Researcher: The target is FliS, a flagellar secretion chaperone from Cellvibrionales. The site is a largely helical surface, with a hydrophobic patch bordered by charged residues, and the binder is a nanobody.

Target sequence: MKRRGAAGAYKKISEESLVETADSHELVSLLFRELFNSLSTAEDNFKTGDLVSMRNRITKASRILTGLQGGLDFEHGGEIAGNLAELYGYCIRRLLDSNSKGNVDGVIETKRLMLPIAEAWNTIKK

Starting nanobody: QVQLQESGGGLVQAGGSLRLSCAASGRTRSILFMAWFRQTPGKEREFVAAILKINDFPLYADSVKGRLTISRGNAKNTVSLQMNVLKPDDTAVYYCAAISFFFGLPSNYWGQGTQVTVSS

In silico complex, binder last:
């Protein structure tokens, strides 16, 4: 991920001292937690051959990413919002591909790409 | 810019149920979450449940999982909190909140609250 990509976007927000309310930070943190739980569960389902459960978890992860993408403020978020929208859109497409083909490749990639985003979010002071 | 109106609070016996409702009006386009928080006197406000506005994905505090259900209401820009198997510890003022973009306008909008009282 380039320095000014999605991970850099969250770090830039923290460095500019943008203040989110404690309540909004908490809800977004829960959304990230649910995302990673869904992705990890999908990996486990793939390992055990339970593709029905895997696909259900992929769908859950996709709904979370769609919500994150839909909540971006392009008018006030500038380049940061655009970079996150591209990342979330890419991850959604990778998840759909894995769902269609019955494999875990998109799940693994989404988990890898989203981890620094979630970590950057967690460093923002409440 | 966003106005919230709660309804459905009241007095109920332990083990009973209530359904809270919240209607949002005004500039609702930028809302990410519709949420419920609660507060008892002398304590900090705590998160209860939230729903992603765009696709109804629900989030719950660990303390309420399995007993409370947040969902989209029947009317536009309305959310409901179905509260089952109520306990005296659920007694609180319940606030509806609308939470906007986390990188845009840093605003949360709050209703005036509705009292829920659970008698033992």
């Amino acid at each position: 991920m380039k320095r000014r990509g999605a991970a850099g976007a969250y770090k830039k927000i923290s460095e500019e001292s943008l203040v989110e309310t404690a309540d909004s930070h908490e809800l977004v943190s829960l959304l990230f937690r649910e995302l990673f739980n869904s992705l990890s569960t999908a990996e486990d389902n793939f390992k055990t051959g339970d593709l029905v459960s895997m696909r259900n978890r992929i769908t859950k992860a996709s709904r979370i990413l769609t919500g994150l993408q839909g909540g971006l403020d392009f008018e006030h978020g500038g380049e940061i919002a655009g970079n996150l929208a591209e990342l979330y859109g890419y991850c959604i497409r990778r998840l759909l591909d894995s769902n269609s083909k019955g494999n875990v490749d998109g799940v693994i990639e989404t988990k890898r790409l989203m981890l620094p985003i979630a970590e950057a979010w967690n460093t923002i002071k409440k | 810019q966003v106005q919230l109106q709660e309804s459905g609070g009241g007095l109920v016996q332990a083990g009973g149920s209530l359904r809270l409702s919240c209607a949002a009006s005004g500039r609702t386009r930028s809302i990410l979450f519709m949420a419920w928080f609660r507060q008892t006197p002398g304590k900090e406000r705590e998160f209860v449940a939230a729903i992603l506005k765009i696709n109804d994905f629900p989030l719950y505090a660990d303390s309420v999982k399995g007993r409370l259900t947040i969902s989209r209401g029947n009317a536009k820009n309305t959310v409901s909190l179905q509260m089952n198997v109520l306990k005296p510890d659920d007694t609180a003022v319940y606030y509806c909140a609308a939470i906007s973009f986390f990188f845009g306008l840093p605003s949360n909008y709050w209703g005036q609250g509705t009292q829920v009282t659970v008698s033992s």

Modeller: The structures and changes in binding discussed here are all predictions, not measurements. Numbering runs sequentially along each chain, without an antibody scheme.

At the start, binder Phe33, Phe47, Leu52, Phe57 and Leu59 cover the target's Leu27, Leu30 and Leu31. The binder's framework residues Arg45 and Asp62 form salt bridges with target Asp23 and Arg33, respectively. This design is our first reference, and any variant that improves on the reference replaces it.

Researcher: What do I54L and F57R together do to target engagement?

Modeller: Predicted engagement is far weaker. In CDR2, Ile54 only grazes the target, while Phe57 lies against target Leu31, Glu34, Lys60, Arg63 and Ile64. The variant has no reliable bound pose. Putting arginine beside two positive residues is a plausible cause, although the mutations are not separated.

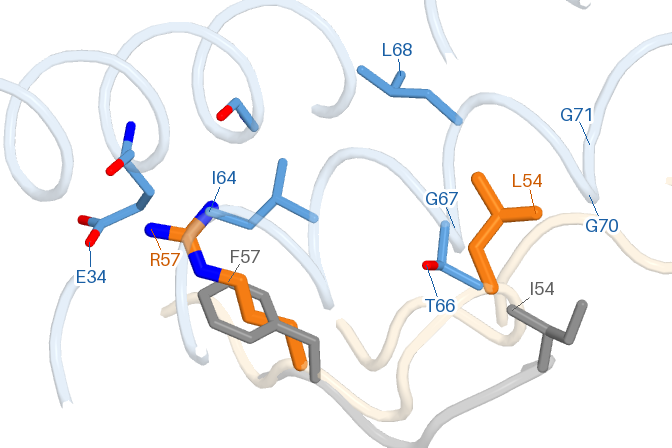
F57R and I54L overlaid on the reference pose near target Leu31, Ile64 and Gly67, with old side chains gray, new ones orange and target residues blue. Dashes in these pictures mark polar contacts in a single prediction; the description keeps to bonds found in a majority of the models.

Researcher: Is F57L likely to make the binder stickier?

Modeller: No, it is predicted to be much less sticky, and it cannot be placed on the target with confidence. Leucine keeps the position hydrophobic, so that alone seems insufficient. The flat ring probably fits between target Leu31, Ile64 and the hydrocarbon stems of their charged neighbours better than a branched side chain does.

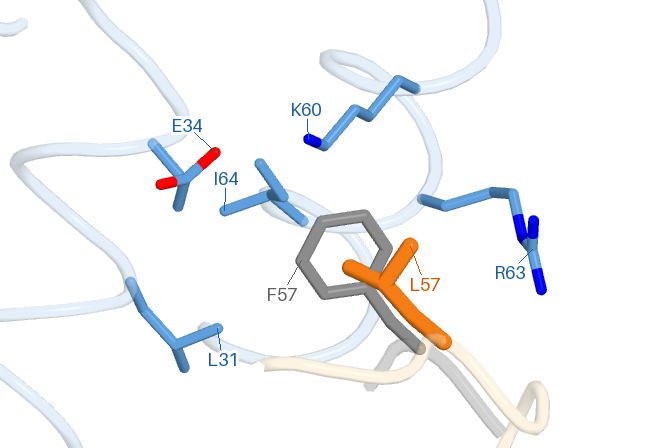
F57L among target Leu31, Glu34, Lys60, Arg63 and Ile64.

Researcher: Does F101M with F103R strengthen the binder's hold?

Modeller: No, modelled binding gets far weaker. In CDR3, Phe101 rests on target Gly71, Leu72 and Asp73, and Phe103 on target Tyr10, Ile13 and Leu84. No dependable pose remains. A charge among those last, largely hydrophobic partners could be costly, but the pair cannot tell us which mutation is responsible.

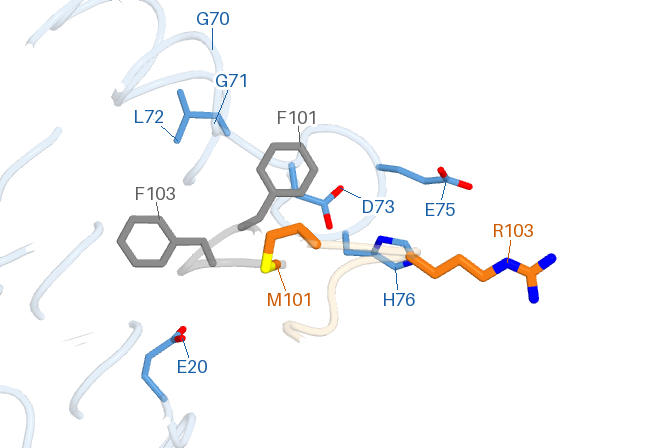
F103R and F101M overlaid on the reference pose near target Gly71, Leu72 and Asp73.

Researcher: Which way does affinity move with A50F and P106V?

Modeller: Sharply downward, in the prediction. Binder Ala50 sits against target Leu27, whereas Pro106 in CDR3 has no consistent partner. The variant's placement is uncertain. A ring may not fit where alanine's methyl group sits, and losing proline may also alter the loop.

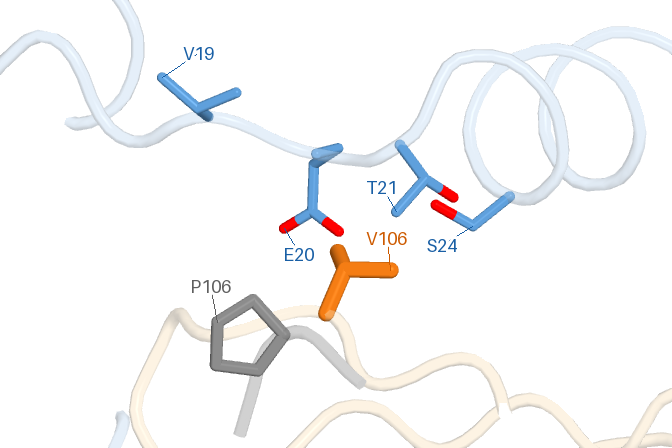
P106V overlaid on the reference pose near target Val19, Glu20, Thr21 and Ser24.

Researcher: What consequence do you predict for engagement with L32N?

Modeller: Stronger engagement is expected, so this becomes the reference. Leu32 in CDR1 brushes target Val28, Gly67 and Gly71, and asparagine only skims Gly70 and Gly71. The larger shift is in CDR3: Phe101 leaves target Leu72 and Asp73 for Val28, which binder Phe102 gives up. The benefit may therefore be indirect, arising from how the neighbouring loop settles.

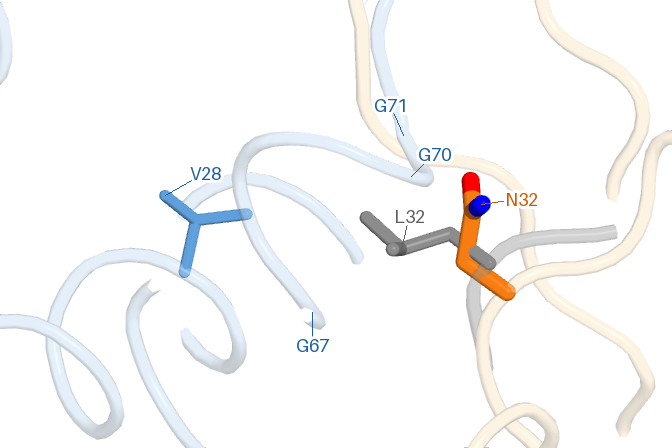
L32N beside target Val28, Gly67, Gly70 and Gly71.

Researcher: Would F33R make it stickier?

Modeller: No, far less sticky by prediction. Phe33 in CDR1 covers target Leu27 and Leu31, and with arginine there is no convincing complex. Those leucines offer nothing to compensate a buried charge, which may explain the loss.

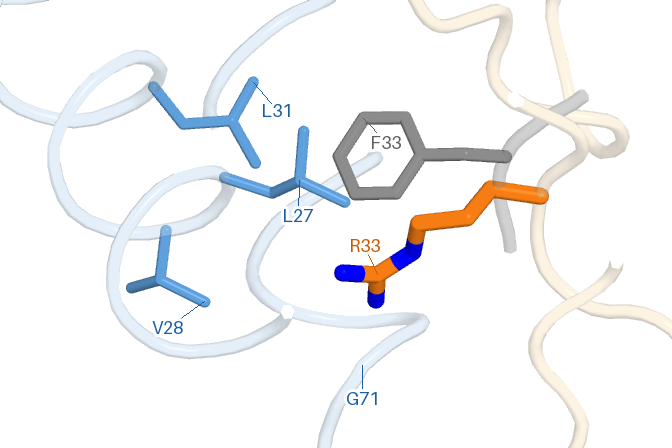
F33R beside target Leu27, Val28 and Leu31.

Researcher: Does I99M tighten the hold on the target?

Modeller: No, computed binding is much weaker. Ile99 in CDR3 touches target Ser24 and Leu27. Methionine meets target Asp23 instead, and binder Trp110 loses its contact with that aspartate. Binder Leu105 gains packing against target His76, apparently too little to make up for leaving the hydrophobic patch.

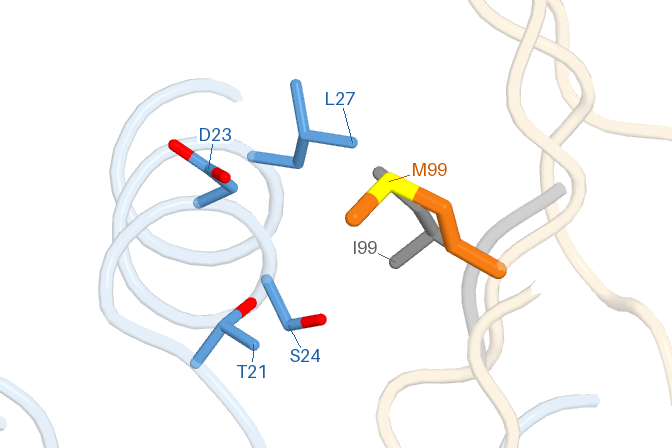
I99M beside target Asp23, Ser24 and Leu27.

Researcher: Where does F103Y take the affinity?

Modeller: Predicted affinity goes down. Binder Phe103 contacts target Tyr10, Ile13, Leu72 and Leu84, while tyrosine keeps only Ile13. The added hydroxyl needs room and a hydrogen-bond partner, and these surroundings may provide neither.

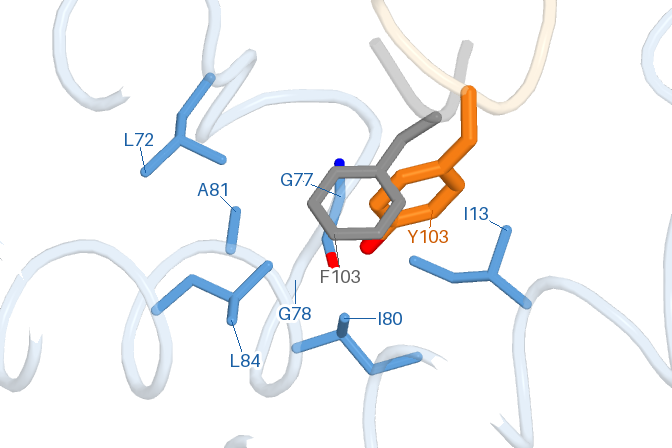
F103Y near target Ile13, Leu72 and Leu84.

Researcher: How should F57W affect engagement?

Modeller: It is expected to weaken greatly. The packing of binder Phe57 between target Leu31 and the helix carrying Lys60, Arg63 and Ile64 gives way to an uncertain pose. Tryptophan is aromatic too, so its larger size or different shape is the likely obstacle.

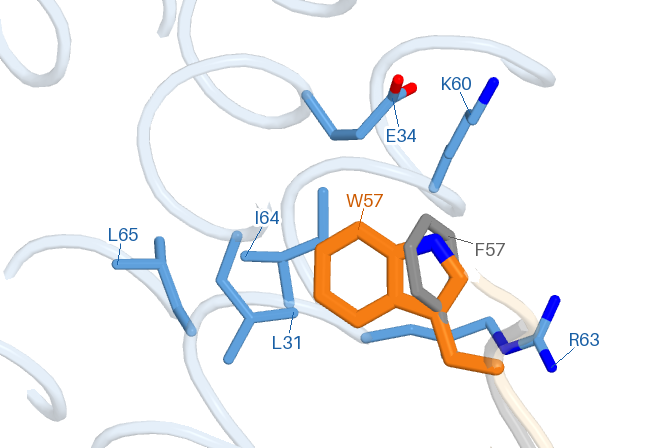
F57W overlaid on the reference pose among target Leu31, Glu34, Lys60, Arg63 and Ile64.

Researcher: Are I31T and F102G together likely to give a stickier binder?

Modeller: Yes, much stickier in the prediction, and both join L32N in the reference. Binder position 31 has no lasting target contact before or after. Binder Phe102 leans on target Tyr10, Gly71 and Leu72, while glycine trades that packing for a backbone hydrogen bond to target Glu20. Losing the ring and gaining backbone freedom may let CDR3 sit better, though neither mutation can be credited alone.

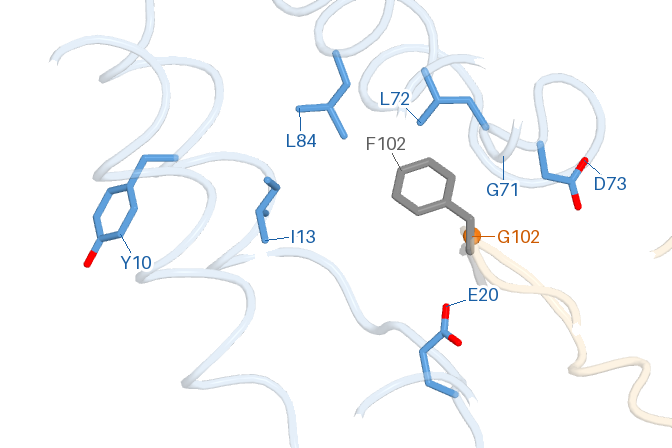
F102G near target Tyr10, Glu20, Gly71 and Leu72.

Researcher: Does P106E strengthen binding?

Modeller: No, modelled binding stays roughly where it is, and the reference keeps proline. Binder Pro106 now rests against target Val19, whereas glutamate hardly reaches target Thr21. Meanwhile binder Phe103 gains contact with target Trp121. These changes may offset each other, or both may matter little.

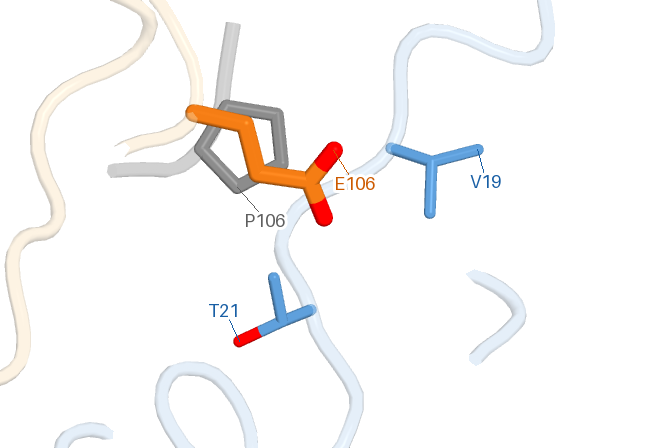
P106E beside target Val19 and Thr21.

Researcher: In which direction do F33Y and F57W move affinity?

Modeller: Computed affinity falls steeply. Both original rings touch target Leu31, and enlarging them leaves no trustworthy pose. F57W is already unfavorable alone, so tyrosine evidently fails to rescue it, but its own effect is unknown.

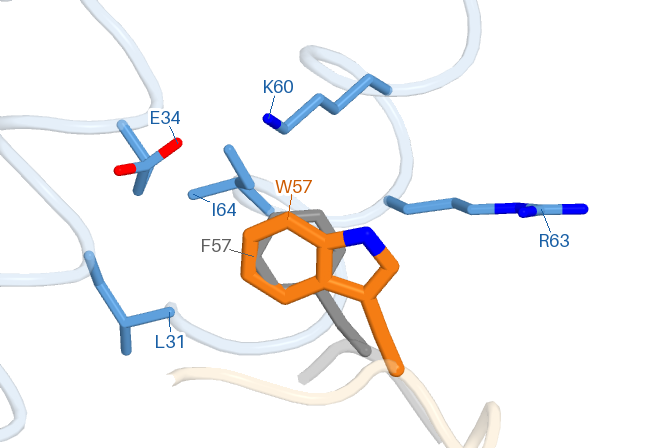
F57W among target Leu31, Glu34, Lys60, Arg63 and Ile64.

Researcher: What happens to engagement with I99H?

Modeller: It is predicted to be far weaker. Histidine keeps isoleucine's contact with target Leu27 but swaps Ser24 for Asp23. Binder Ser100 gains a backbone hydrogen bond to target Ser24, while binder Lys65 approaches the similarly charged target Arg33. Taken with I99M, this suggests that position 99 suits a compact, branched hydrophobic side chain.

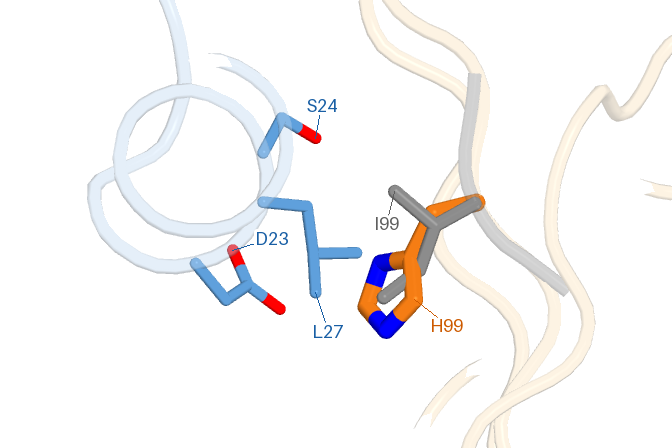
I99H beside target Asp23, Ser24 and Leu27.

Researcher: Is F101M on its own likely to add stickiness?

Modeller: Yes, it is modelled as stickier and becomes the reference. Methionine touches the same target residues as phenylalanine: Val28, Leu68 and Gly71. Binder Pro106 gains packing on target Glu20. The Ser100 hydrogen bond and the Lys65 approach seen with I99H also appear, so they hardly explain the gain. A flexible side chain may simply fit this surface better. The result casts suspicion on F103R in the earlier pair, though the surrounding loop now differs.

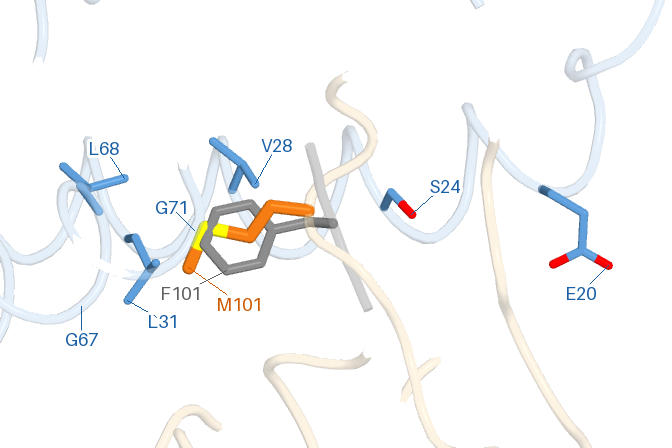
F101M against target Val28, Leu68 and Gly71.

Researcher: Does F57G give a firmer hold?

Modeller: No, the predicted hold is far weaker. Glycine removes the whole side chain that spans target Leu31 and Ile64, and no well-defined complex emerges. It probably leaves a gap over the hydrophobic patch.

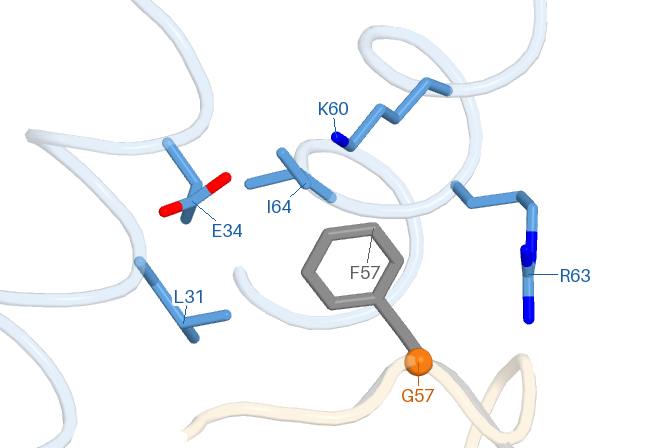
F57G overlaid on the reference pose near target Leu31, Arg63 and Ile64.

Researcher: Which way does affinity go with F33E?

Modeller: Far downward, as computed. The ring covering target Leu27 and Leu31 is gone, and the binder cannot be reliably placed. Both glutamate and arginine fare badly here, which suggests a need for nonpolar packing that neither charge can meet.

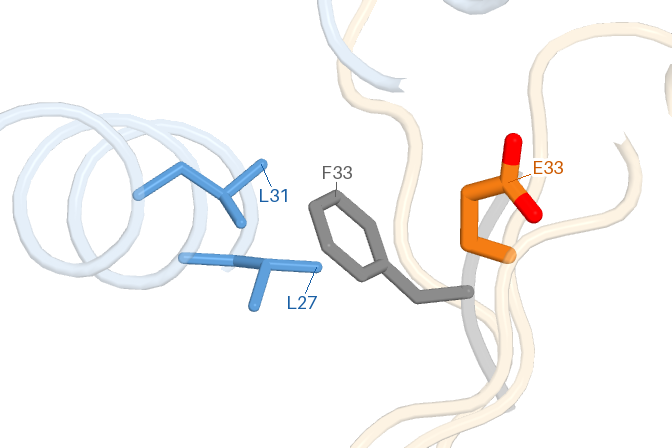
F33E beside target Leu27 and Leu31.

Researcher: What do you expect for engagement with N55Q and P58K?

Modeller: Much weaker predicted engagement. In CDR2, Asn55 hydrogen-bonds with target Arg63, using the backbone of each partner, while Pro58 only grazes that arginine. The variant lacks a credible pose. Glutamine's extra length could spoil the bonding geometry, while lysine could repel the arginine or loosen the loop. Their effects are not separated.

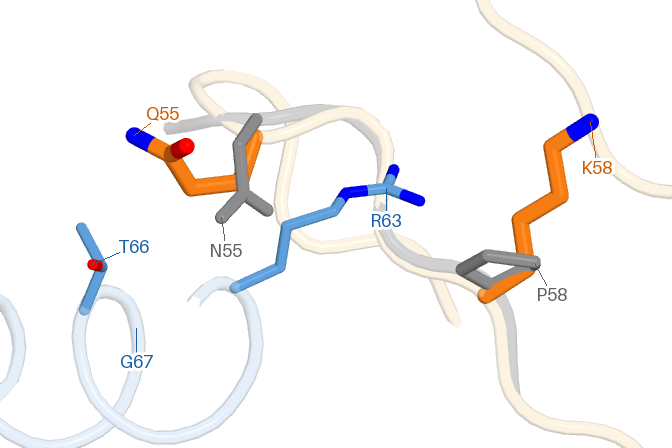
N55Q and P58K overlaid on the reference pose near target Arg63, Thr66 and Gly67.

Researcher: Is the binder likely to be stickier with N108L?

Modeller: No, it is expected to be far less sticky. Asn108 in CDR3 hydrogen-bonds to target Ser24, which a leucine side chain cannot do, and the bound arrangement becomes uncertain. That polar link may help anchor the loop.

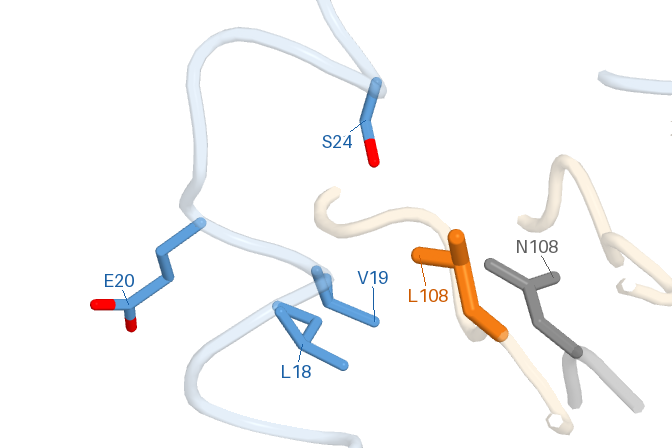
N108L near target Val19, Glu20 and Ser24.

Researcher: Which design comes out best overall?

Modeller: The one carrying I31T, L32N, F101M and F102G. Its predicted binding is far better than the starting nanobody's, and its interface is modelled with confidence.

Final nanobody: QVQLQESGGGLVQAGGSLRLSCAASGRTRSTNFMAWFRQTPGKEREFVAAILKINDFPLYADSVKGRLTISRGNAKNTVSLQMNVLKPDDTAVYYCAAISMGFGLPSNYWGQGTQVTVSS

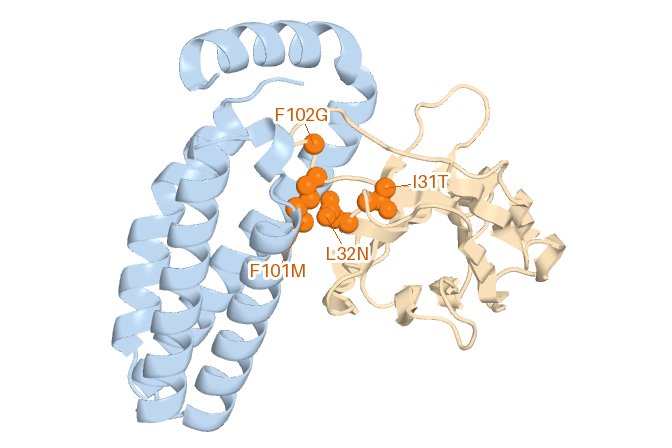
The whole final complex, with the target pale blue, the binder pale orange and side chains that differ from the start as orange spheres.

Researcher: So what does this target want from a binder?

Modeller: The predictions favor closely fitted hydrophobic cover for target Leu27, Leu31 and Ile64: phenylalanine at binder positions 33 and 57, isoleucine at 99 and possibly a small residue at 50. Further along CDR3, they favor flexible Met101 against target Val28 and Leu68, and Phe103 against target Leu72 and Trp121. They also prefer binder Asn32, and Thr31 with Gly102 as a pair, so extra hydrophobic bulk does not help everywhere.

Around that core, the favored design keeps hydrogen bonds from binder Asn55 to target Arg63 and from binder Ser100 and Asn108 to target Ser24. Its framework forms salt bridges with target Asp23, Arg33 and Glu34, though no variant tests them. The predictions argue against charge at binder position 33, a larger or smaller side chain at 57, methionine or histidine at 99, added polarity at 103, and loss of the hydrogen-bonding side chain at 108.